# Side-chain replacements in a minibinder against an arylsulfatase

The target was an arylsulfatase from Actinomycetes, possibly a single domain of it.

Target sequence: MAVNIRNRSYAIGALVDLPAGPEASGVLFAHGGRFGGHALYIKDGRLTYVYNFLGSEEQRIIATEALPTGEKIILAASFDKDGEASPGVATGILSLHHGDRKVGEGRIRTQPGRFTLAGEGLNVGRDGADAVASDYRGQAPFAFTGGTLHRVAVDVSGEPYVDLEREAEAMLARE

Starting binder sequence: QIVYDLEEFKKYDPIFETSKEADQFYEELLEQAEEGSVRVVFDVFIDKNGDLSLKLFDFEVEQ

The two are predicted to dock like this:
């Protein structure tokens, strides 16, 4: 039985270059599909996260600030569990980050982890035909454009985002 | 199916030519960790034709 991120705090990070000029757009990370999953993506100049609860409820968090420009930028989402709505259904705050700066947040709930997500598995830099979020479903694969995607990390440890961001910066010094 | 000796696998610096390969690795890490923690980091490469591949940069599994 596969263990996933359910009922746990987690973080998803992407290391990108975002040059001035072309508007960045597209999926950084996606897992699951139309009937349940989550995705971190850029749409309309904003970092966006969706948790699609069993295909019945899309819980979308949109950054309140435009993307920064520059090189080696960390874009991230972190989920800090603070309770359960029912057995196995974690609740908590989903936060969006530009580096160490929080740029958005909202309350979400996550699916019980003993159920396998329907649709495609892990996707990086695109989402397949079974798109997780409805606002890009007609644009599959909604590939990342307008910048460079260097690295994607997923952490299911419960460590605070500040510590994970510092670790990611240290890893950038490695070649 | 549990197919990875994690310490031995790190030595080969694997490259995943498809998202499906990377997904299988990720799902097996999650299975091996059970209730523990997982961290996985992929380097992303896009060739001149726009084709994507992933290289495993680092991972940790703790039970």

Every structure and every effect on binding described here was computed, and none was measured.

## Trial 1: R39E

Binder R39, in the first strand, rested against target D155 and was replaced by glutamate. This was predicted to destabilize the complex greatly relative to the parent, meaning the best design so far. No reliable pose emerged. Repulsion from D155 may have contributed, at least in this parent.

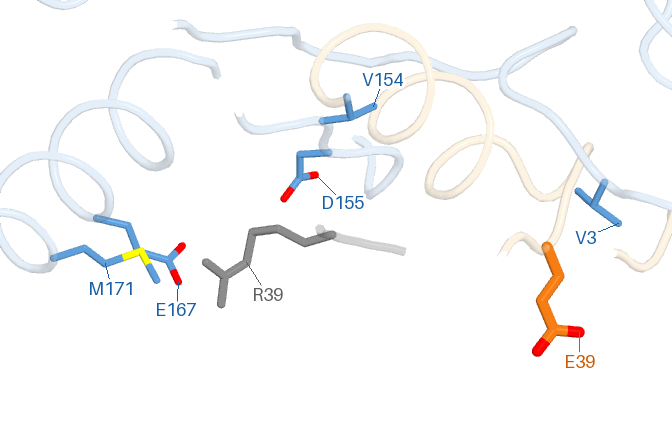
R39E overlaid on the parent's pose near target D155, with the old side chain gray, the new one orange and target residues blue. Only one of the repeated predictions is pictured each time, with dashes for its possible hydrogen bonds; some don't hold up in repeat predictions, and the text doesn't count them.

## Trial 2: D58M

Methionine replaced binder D58, which formed a salt bridge from the second strand to target R174. Predicted binding was essentially unchanged, and the parent stayed. M58 only grazed target A170, and the pose shifted, separating binder D23 from target G121. The salt bridge appeared dispensable.

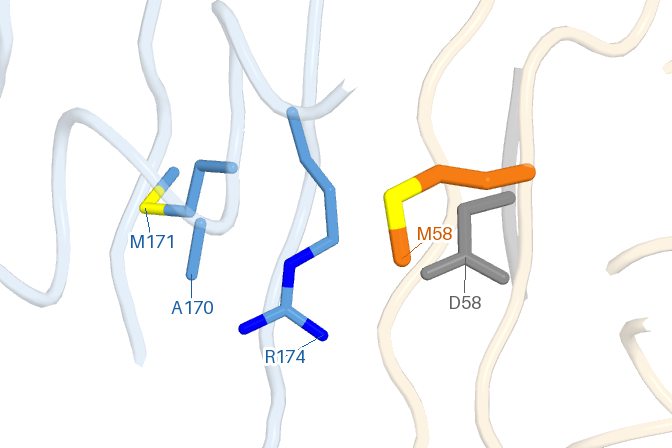
D58M beside target A170, M171 and R174.

## Trial 3: V38E

Binder V38, whose backbone hydrogen-bonded to that of target V156, became glutamate. The variant was expected to be a much weaker binder and could not be placed with confidence. A charge beside the nonpolar V156 may have disrupted the pairing of the two strands.

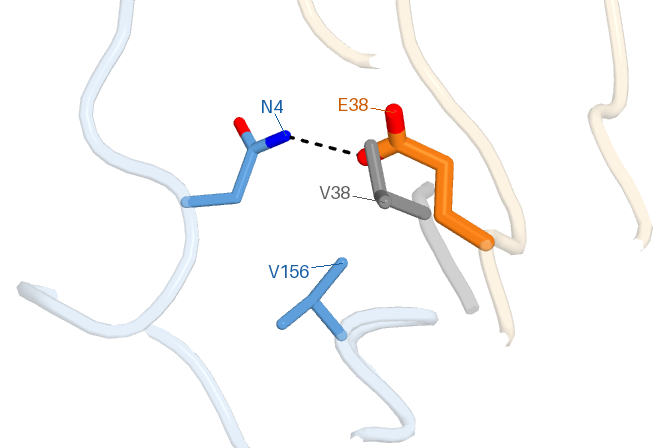
V38E with target N4 and V156.

## Trial 4: E27P, R39I and F42V

Before these replacements, binder E27 hydrogen-bonded to target H31, R39 touched target D155, and F42 paired with the backbone of target V152. The combination underperformed badly in silico, yielding no dependable pose. Proline lacks a backbone amide hydrogen and could have distorted the binder's second helix, but its effect was not isolated.

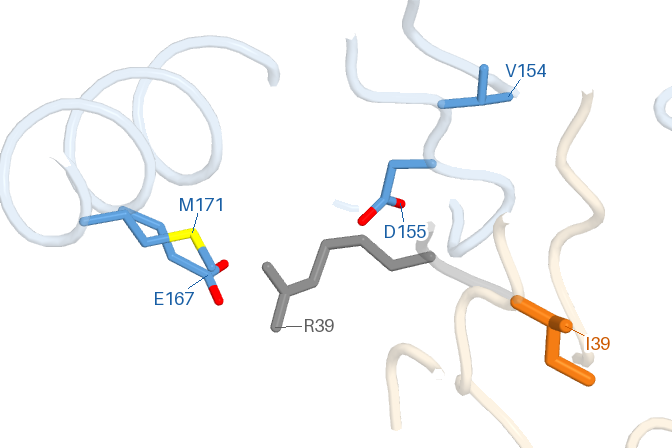
R39I laid onto the parent's pose, near target V154 and D155.

## Trial 5: L30T, V40A and F42M

Binder L30 lay against target N4, while V40 and F42 made backbone hydrogen bonds with target V154 and V152. Replacing all three was predicted to destabilize the complex, and the pose was uncertain. Together, the smaller side chains may have left too little nonpolar bulk to support the binder's helix and strand.

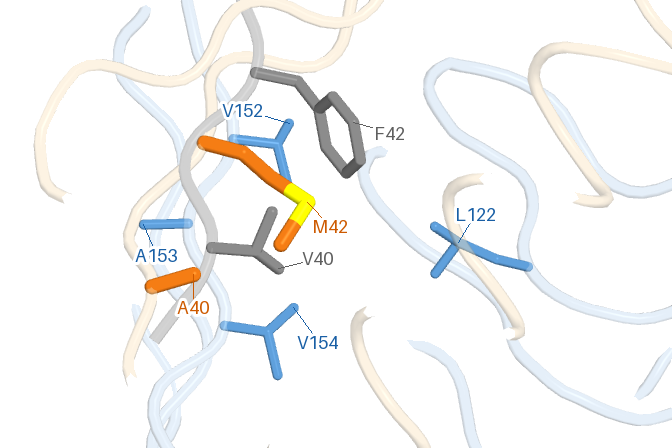
F42M and V40A superimposed on the parent's pose, with target L122, V152 and V154.

## Trial 6: L52V

Binder L52, in the second strand, brushed target V124 and R126 and was shortened to valine. The variant outperformed its parent by a wide margin in silico and took its place. V52 kept only a faint contact with V124, while binder L30 gained one with target V156. These contacts hardly explained so large an effect. Valine branches at its beta carbon and favors strands, so it may have steadied the binder's sheet.

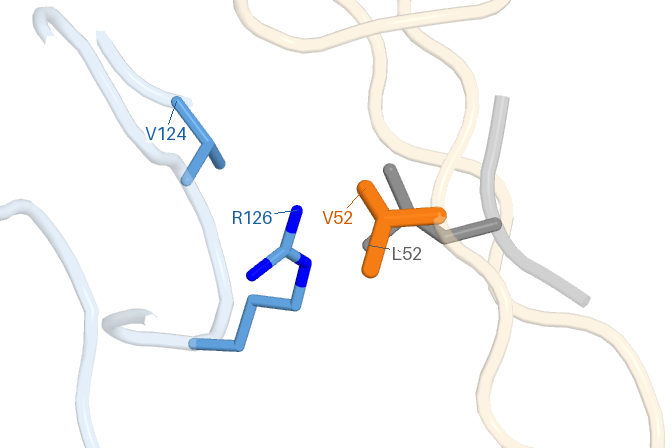
L52V next to target V124 and R126.

## Trial 7: R39E

Binder R39, still against target D155, again became glutamate, now with V52 present. Predicted stability hardly moved, and the replacement was not kept. E39 sat near the like charge of D155, but it and binder V41 both gained contact with target M171. That packing, or a sturdier parent, may have offset the repulsion. As comparison with trial 1 showed, a replacement's cost can depend on the rest of the sequence.

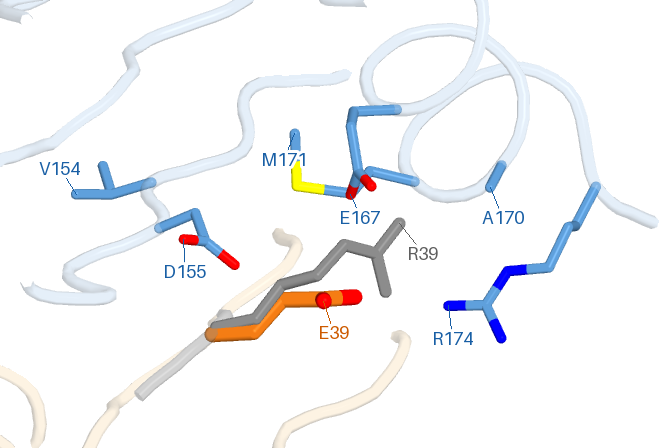
R39E among target D155, E167 and M171.

## Trial 8: L30S, V44Q and V52N

Three nonpolar binder residues became polar. L30 had touched target V156, and V52 had grazed target V124. V44 had nestled among target V124, L149, H150 and R151, pairing with the H150 backbone. A far weaker binder was expected, and no trustworthy pose was found. Burying polar groups without partners is costly, which plausibly accounted for the joint effect.

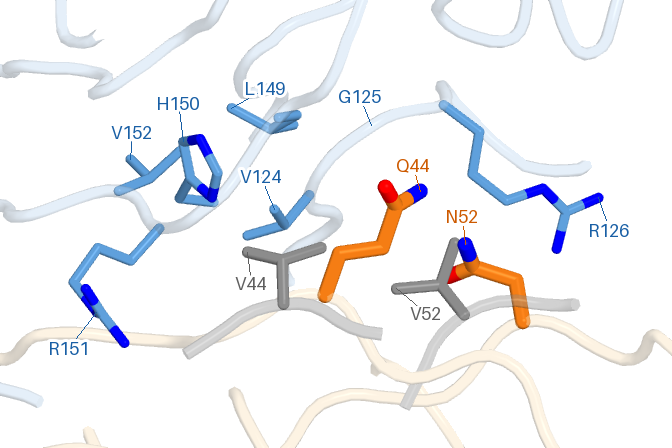
V44Q and V52N with target V124, R126, L149 and H150.

## Trial 9: S19L

Leucine replaced binder S19, a second-helix residue that only skimmed target E120, L122 and N123. S19L was predicted to stabilize the complex and was carried forward. L19 settled against target N123, V124 and R126, although binder D23 lost a hydrogen bond to target H31 and binder L30 left target V156. The larger, nonpolar side chain probably covered surface that serine could scarcely reach.

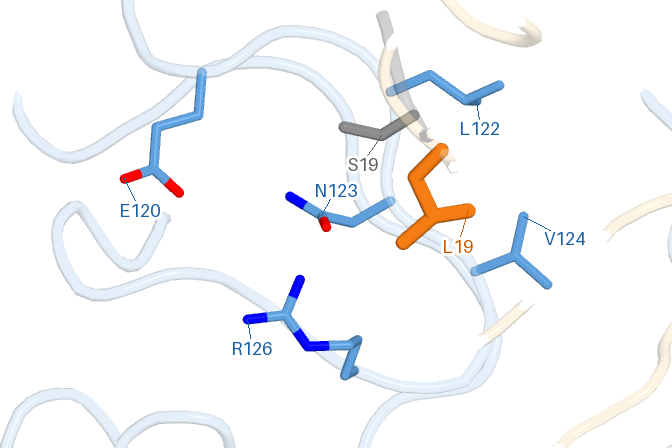
S19L alongside target N123, V124 and R126.

## Trial 10: D23I

Binder D23, a helical turn further on, contacted target G121 and L122 and hydrogen-bonded to the L122 backbone. With isoleucine there, the design underperformed severely in silico. I23 still touched L122 but lost the hydrogen bond, and binder L19 lost its packing. A new backbone bond from binder A33 to target R8 did not compensate. Aspartate seemed to hold this part of the helix in position.

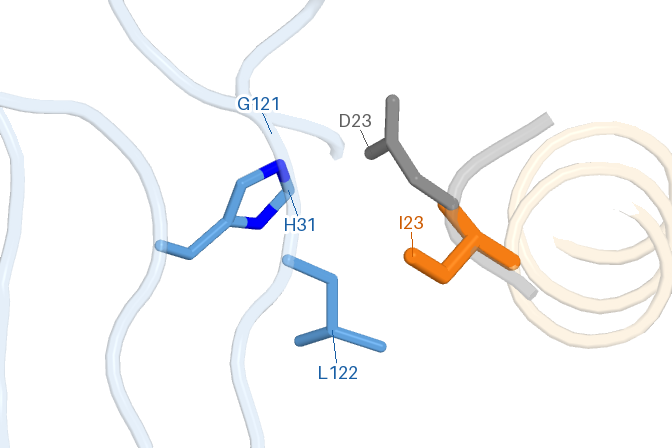
D23I near target H31, G121 and L122.

## Trial 11: D23K

The same binder aspartate, bonded to the backbone of target L122, next became lysine. The replacement was predicted to destabilize the complex sharply. K23 touched target G121 and L122 but bonded to the backbone of target E120 instead, and binder E34 and E35 lost their backbone bonds to target R8. Both replacements at this position suggested a need for a short hydrogen-bond acceptor, which neither isoleucine nor lysine supplies.

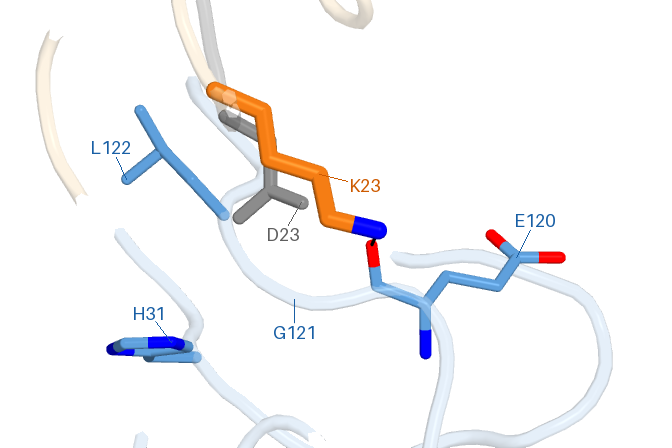
D23K with target E120, G121 and L122.

## Trial 12: E28Y

Binder E28, in the second helix, had no lasting contact with the target and was changed to tyrosine. The variant was expected to be a stronger binder and became the parent. Y28 made no persistent contact either, so the interface offered no explanation. An effect on the binder's own fold was one possibility.

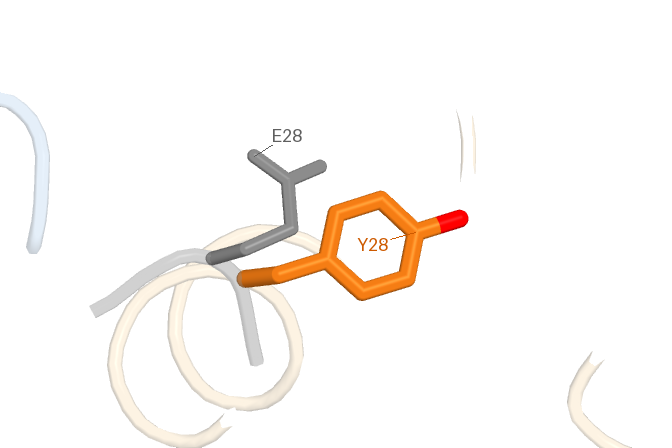
E28Y, with no target residue near enough to be drawn.

## Trial 13: E34G

Glycine replaced binder E34, a loop residue whose backbone hydrogen-bonded to target R8. The variant performed about like its parent in silico and was set aside. G34 kept the bond, which evidently needed no side chain. Elsewhere, binder F57 reached target A173, while binder L30 and F42 lost contact with target I5 and L122, respectively.

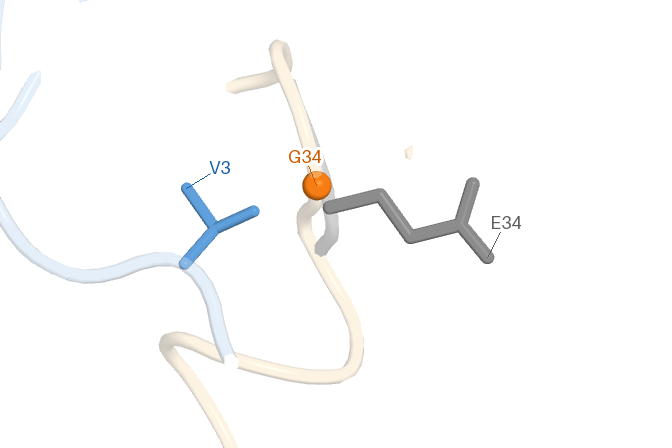
E34G near target V3.

## Trial 14: V52E

Binder V52, in light contact with target V124 and R126, became glutamate. A weaker binder was expected. E52 merely brushed target V124, G125 and R126, forming no salt bridge with the arginine. It probably gave up valine's strand preference and nonpolar character for little in return.

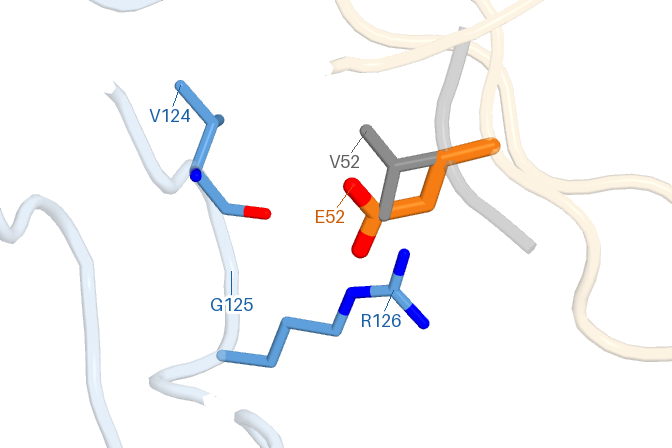
V52E beside target V124, G125 and R126.

## Trial 15: D13P, E35S and F57Y

In the binder's loops, D13 had no regular target contact and E35 grazed target R8. In its second strand, F57 leaned on target R151 and R174. Together, the replacements were predicted to stabilize the complex, and all three passed into the parent.

P13 remained without a steady partner, and S35 still grazed R8. Y57 kept the ring's contacts, added target A173, and hydrogen-bonded to the backbone of target A173, R174 and E175. Binder E27 also gained a bond to the backbone of target V3 and packing against target H31, while binder L30 met target N4. Tyrosine's added hydroxyl offered a plausible explanation, but no variant tested it alone.

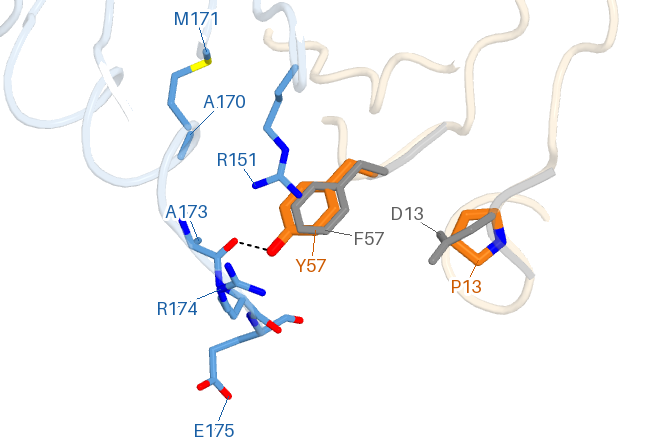
F57Y and D13P, with target R151, A173, R174 and E175.

## Trial 16: V44L

Leucine replaced binder V44, which sat among target V124, L149, H150 and R151. The variant underperformed heavily in silico. L44 kept the backbone bond to H150 but exchanged packing against H150 and R151 for target V152. The pose shifted, parting binder Y26 from target L122 and binder E27 from target A2 and V3. The site apparently fitted valine too closely to accept a longer, differently branched side chain.

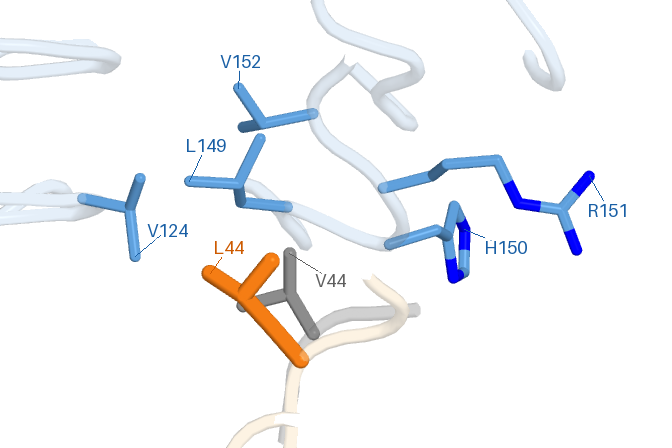
V44L amid target V124, L149, H150, R151 and V152.

## Trial 17: E27D

Binder E27 touched target A2, V3 and H31, hydrogen-bonding to H31 and the V3 backbone. Shortening it to aspartate left predicted stability about level, so the parent remained. D27 retained only packing against V3. The lost bonds may have been worth little because water competes for such polar groups.

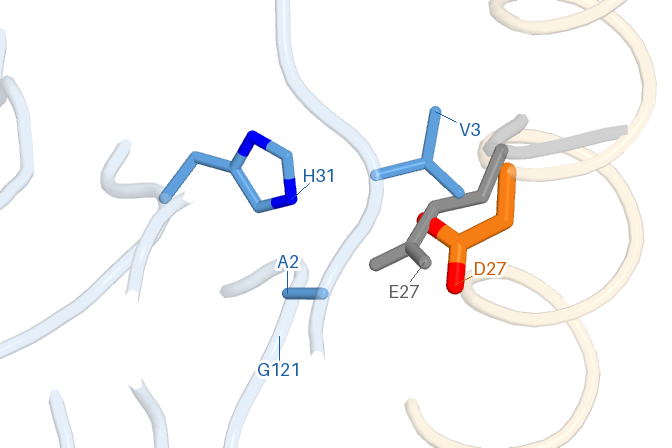
E27D with target A2, V3 and H31.

## Trial 18: V40F

Binder V40, paired through its backbone with target V154, was enlarged to phenylalanine. The variant was expected to bind about as well as the parent and was not adopted. The pairing survived, and binder E60 gained a salt bridge to target R166. This position seemed to have room for bulk without rewarding it.

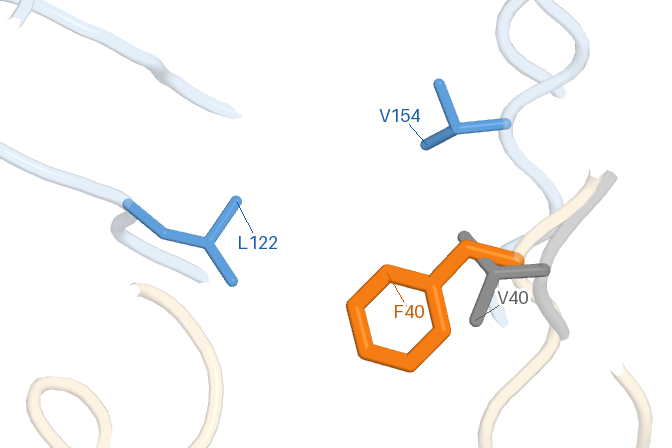
V40F next to target L122 and V154.

## Trial 19: A33D, V38R and V52Q

The backbones of binder A33 and V38 bonded to target R8 and V156, respectively, and binder V52 skimmed target V124 and R126. The three replacements were predicted to destabilize the complex substantially.

D33 lost R8, R38 kept its strand pairing, and Q52 bonded to the V124 backbone. Binder R39 gained a salt bridge to target E167, but binder L19, E27 and L30 lost contact with target R126, H31 and I5, respectively. The new polar bonds apparently could not repay the lost contacts, though no single replacement could be blamed.

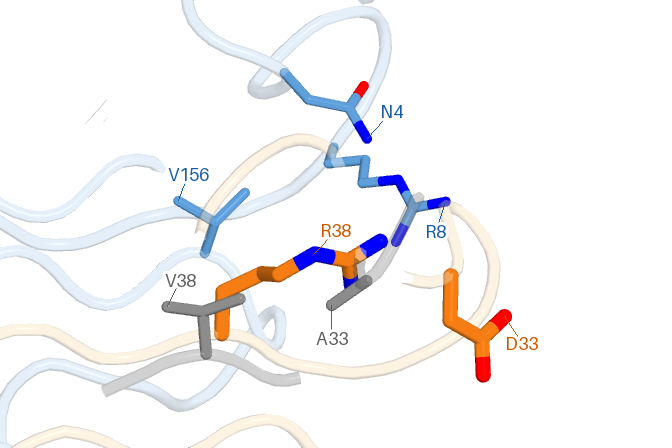
V38R and A33D near target N4, R8 and V156.

## The best design and what this target wants

The design from trial 15 ranked highest and far outperformed the start in silico. It carried D13P, S19L, E28Y, E35S, L52V and F57Y, and its interface was predicted with confidence.

Final binder sequence: QIVYDLEEFKKYPPIFETLKEADQFYEYLLEQAESGSVRVVFDVFIDKNGDVSLKLYDFEVEQ

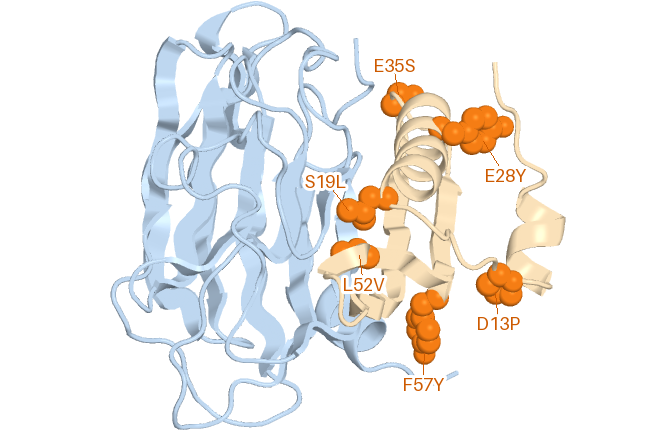
The whole final complex, with the target pale blue, the binder pale orange and side chains that differ from the start as orange spheres.

The predictions favored a binder strand whose residues 38, 40, 42 and 44 paired with the backbones of target V156, V154, V152 and H150. Valine suited binder positions 38 and 44, and also 52 in the second strand, while 40 tolerated a ring. On the binder's second helix, they favored leucine at 19 against target N123, V124 and R126, and aspartate at 23 to bond with the backbone of target L122. Binder Y28 helped for unclear reasons, and Y57, reaching the target's C-terminal backbone, was supported only as part of a combination.

The replacements to avoid, by the same predictions, were charge at binder positions 38 or 52, leucine at 44, loss of the aspartate at 23, and making several nonpolar residues smaller or polar at once. Glutamate at 39 depended on the parent, whereas E27D, E34G and D58M mattered little.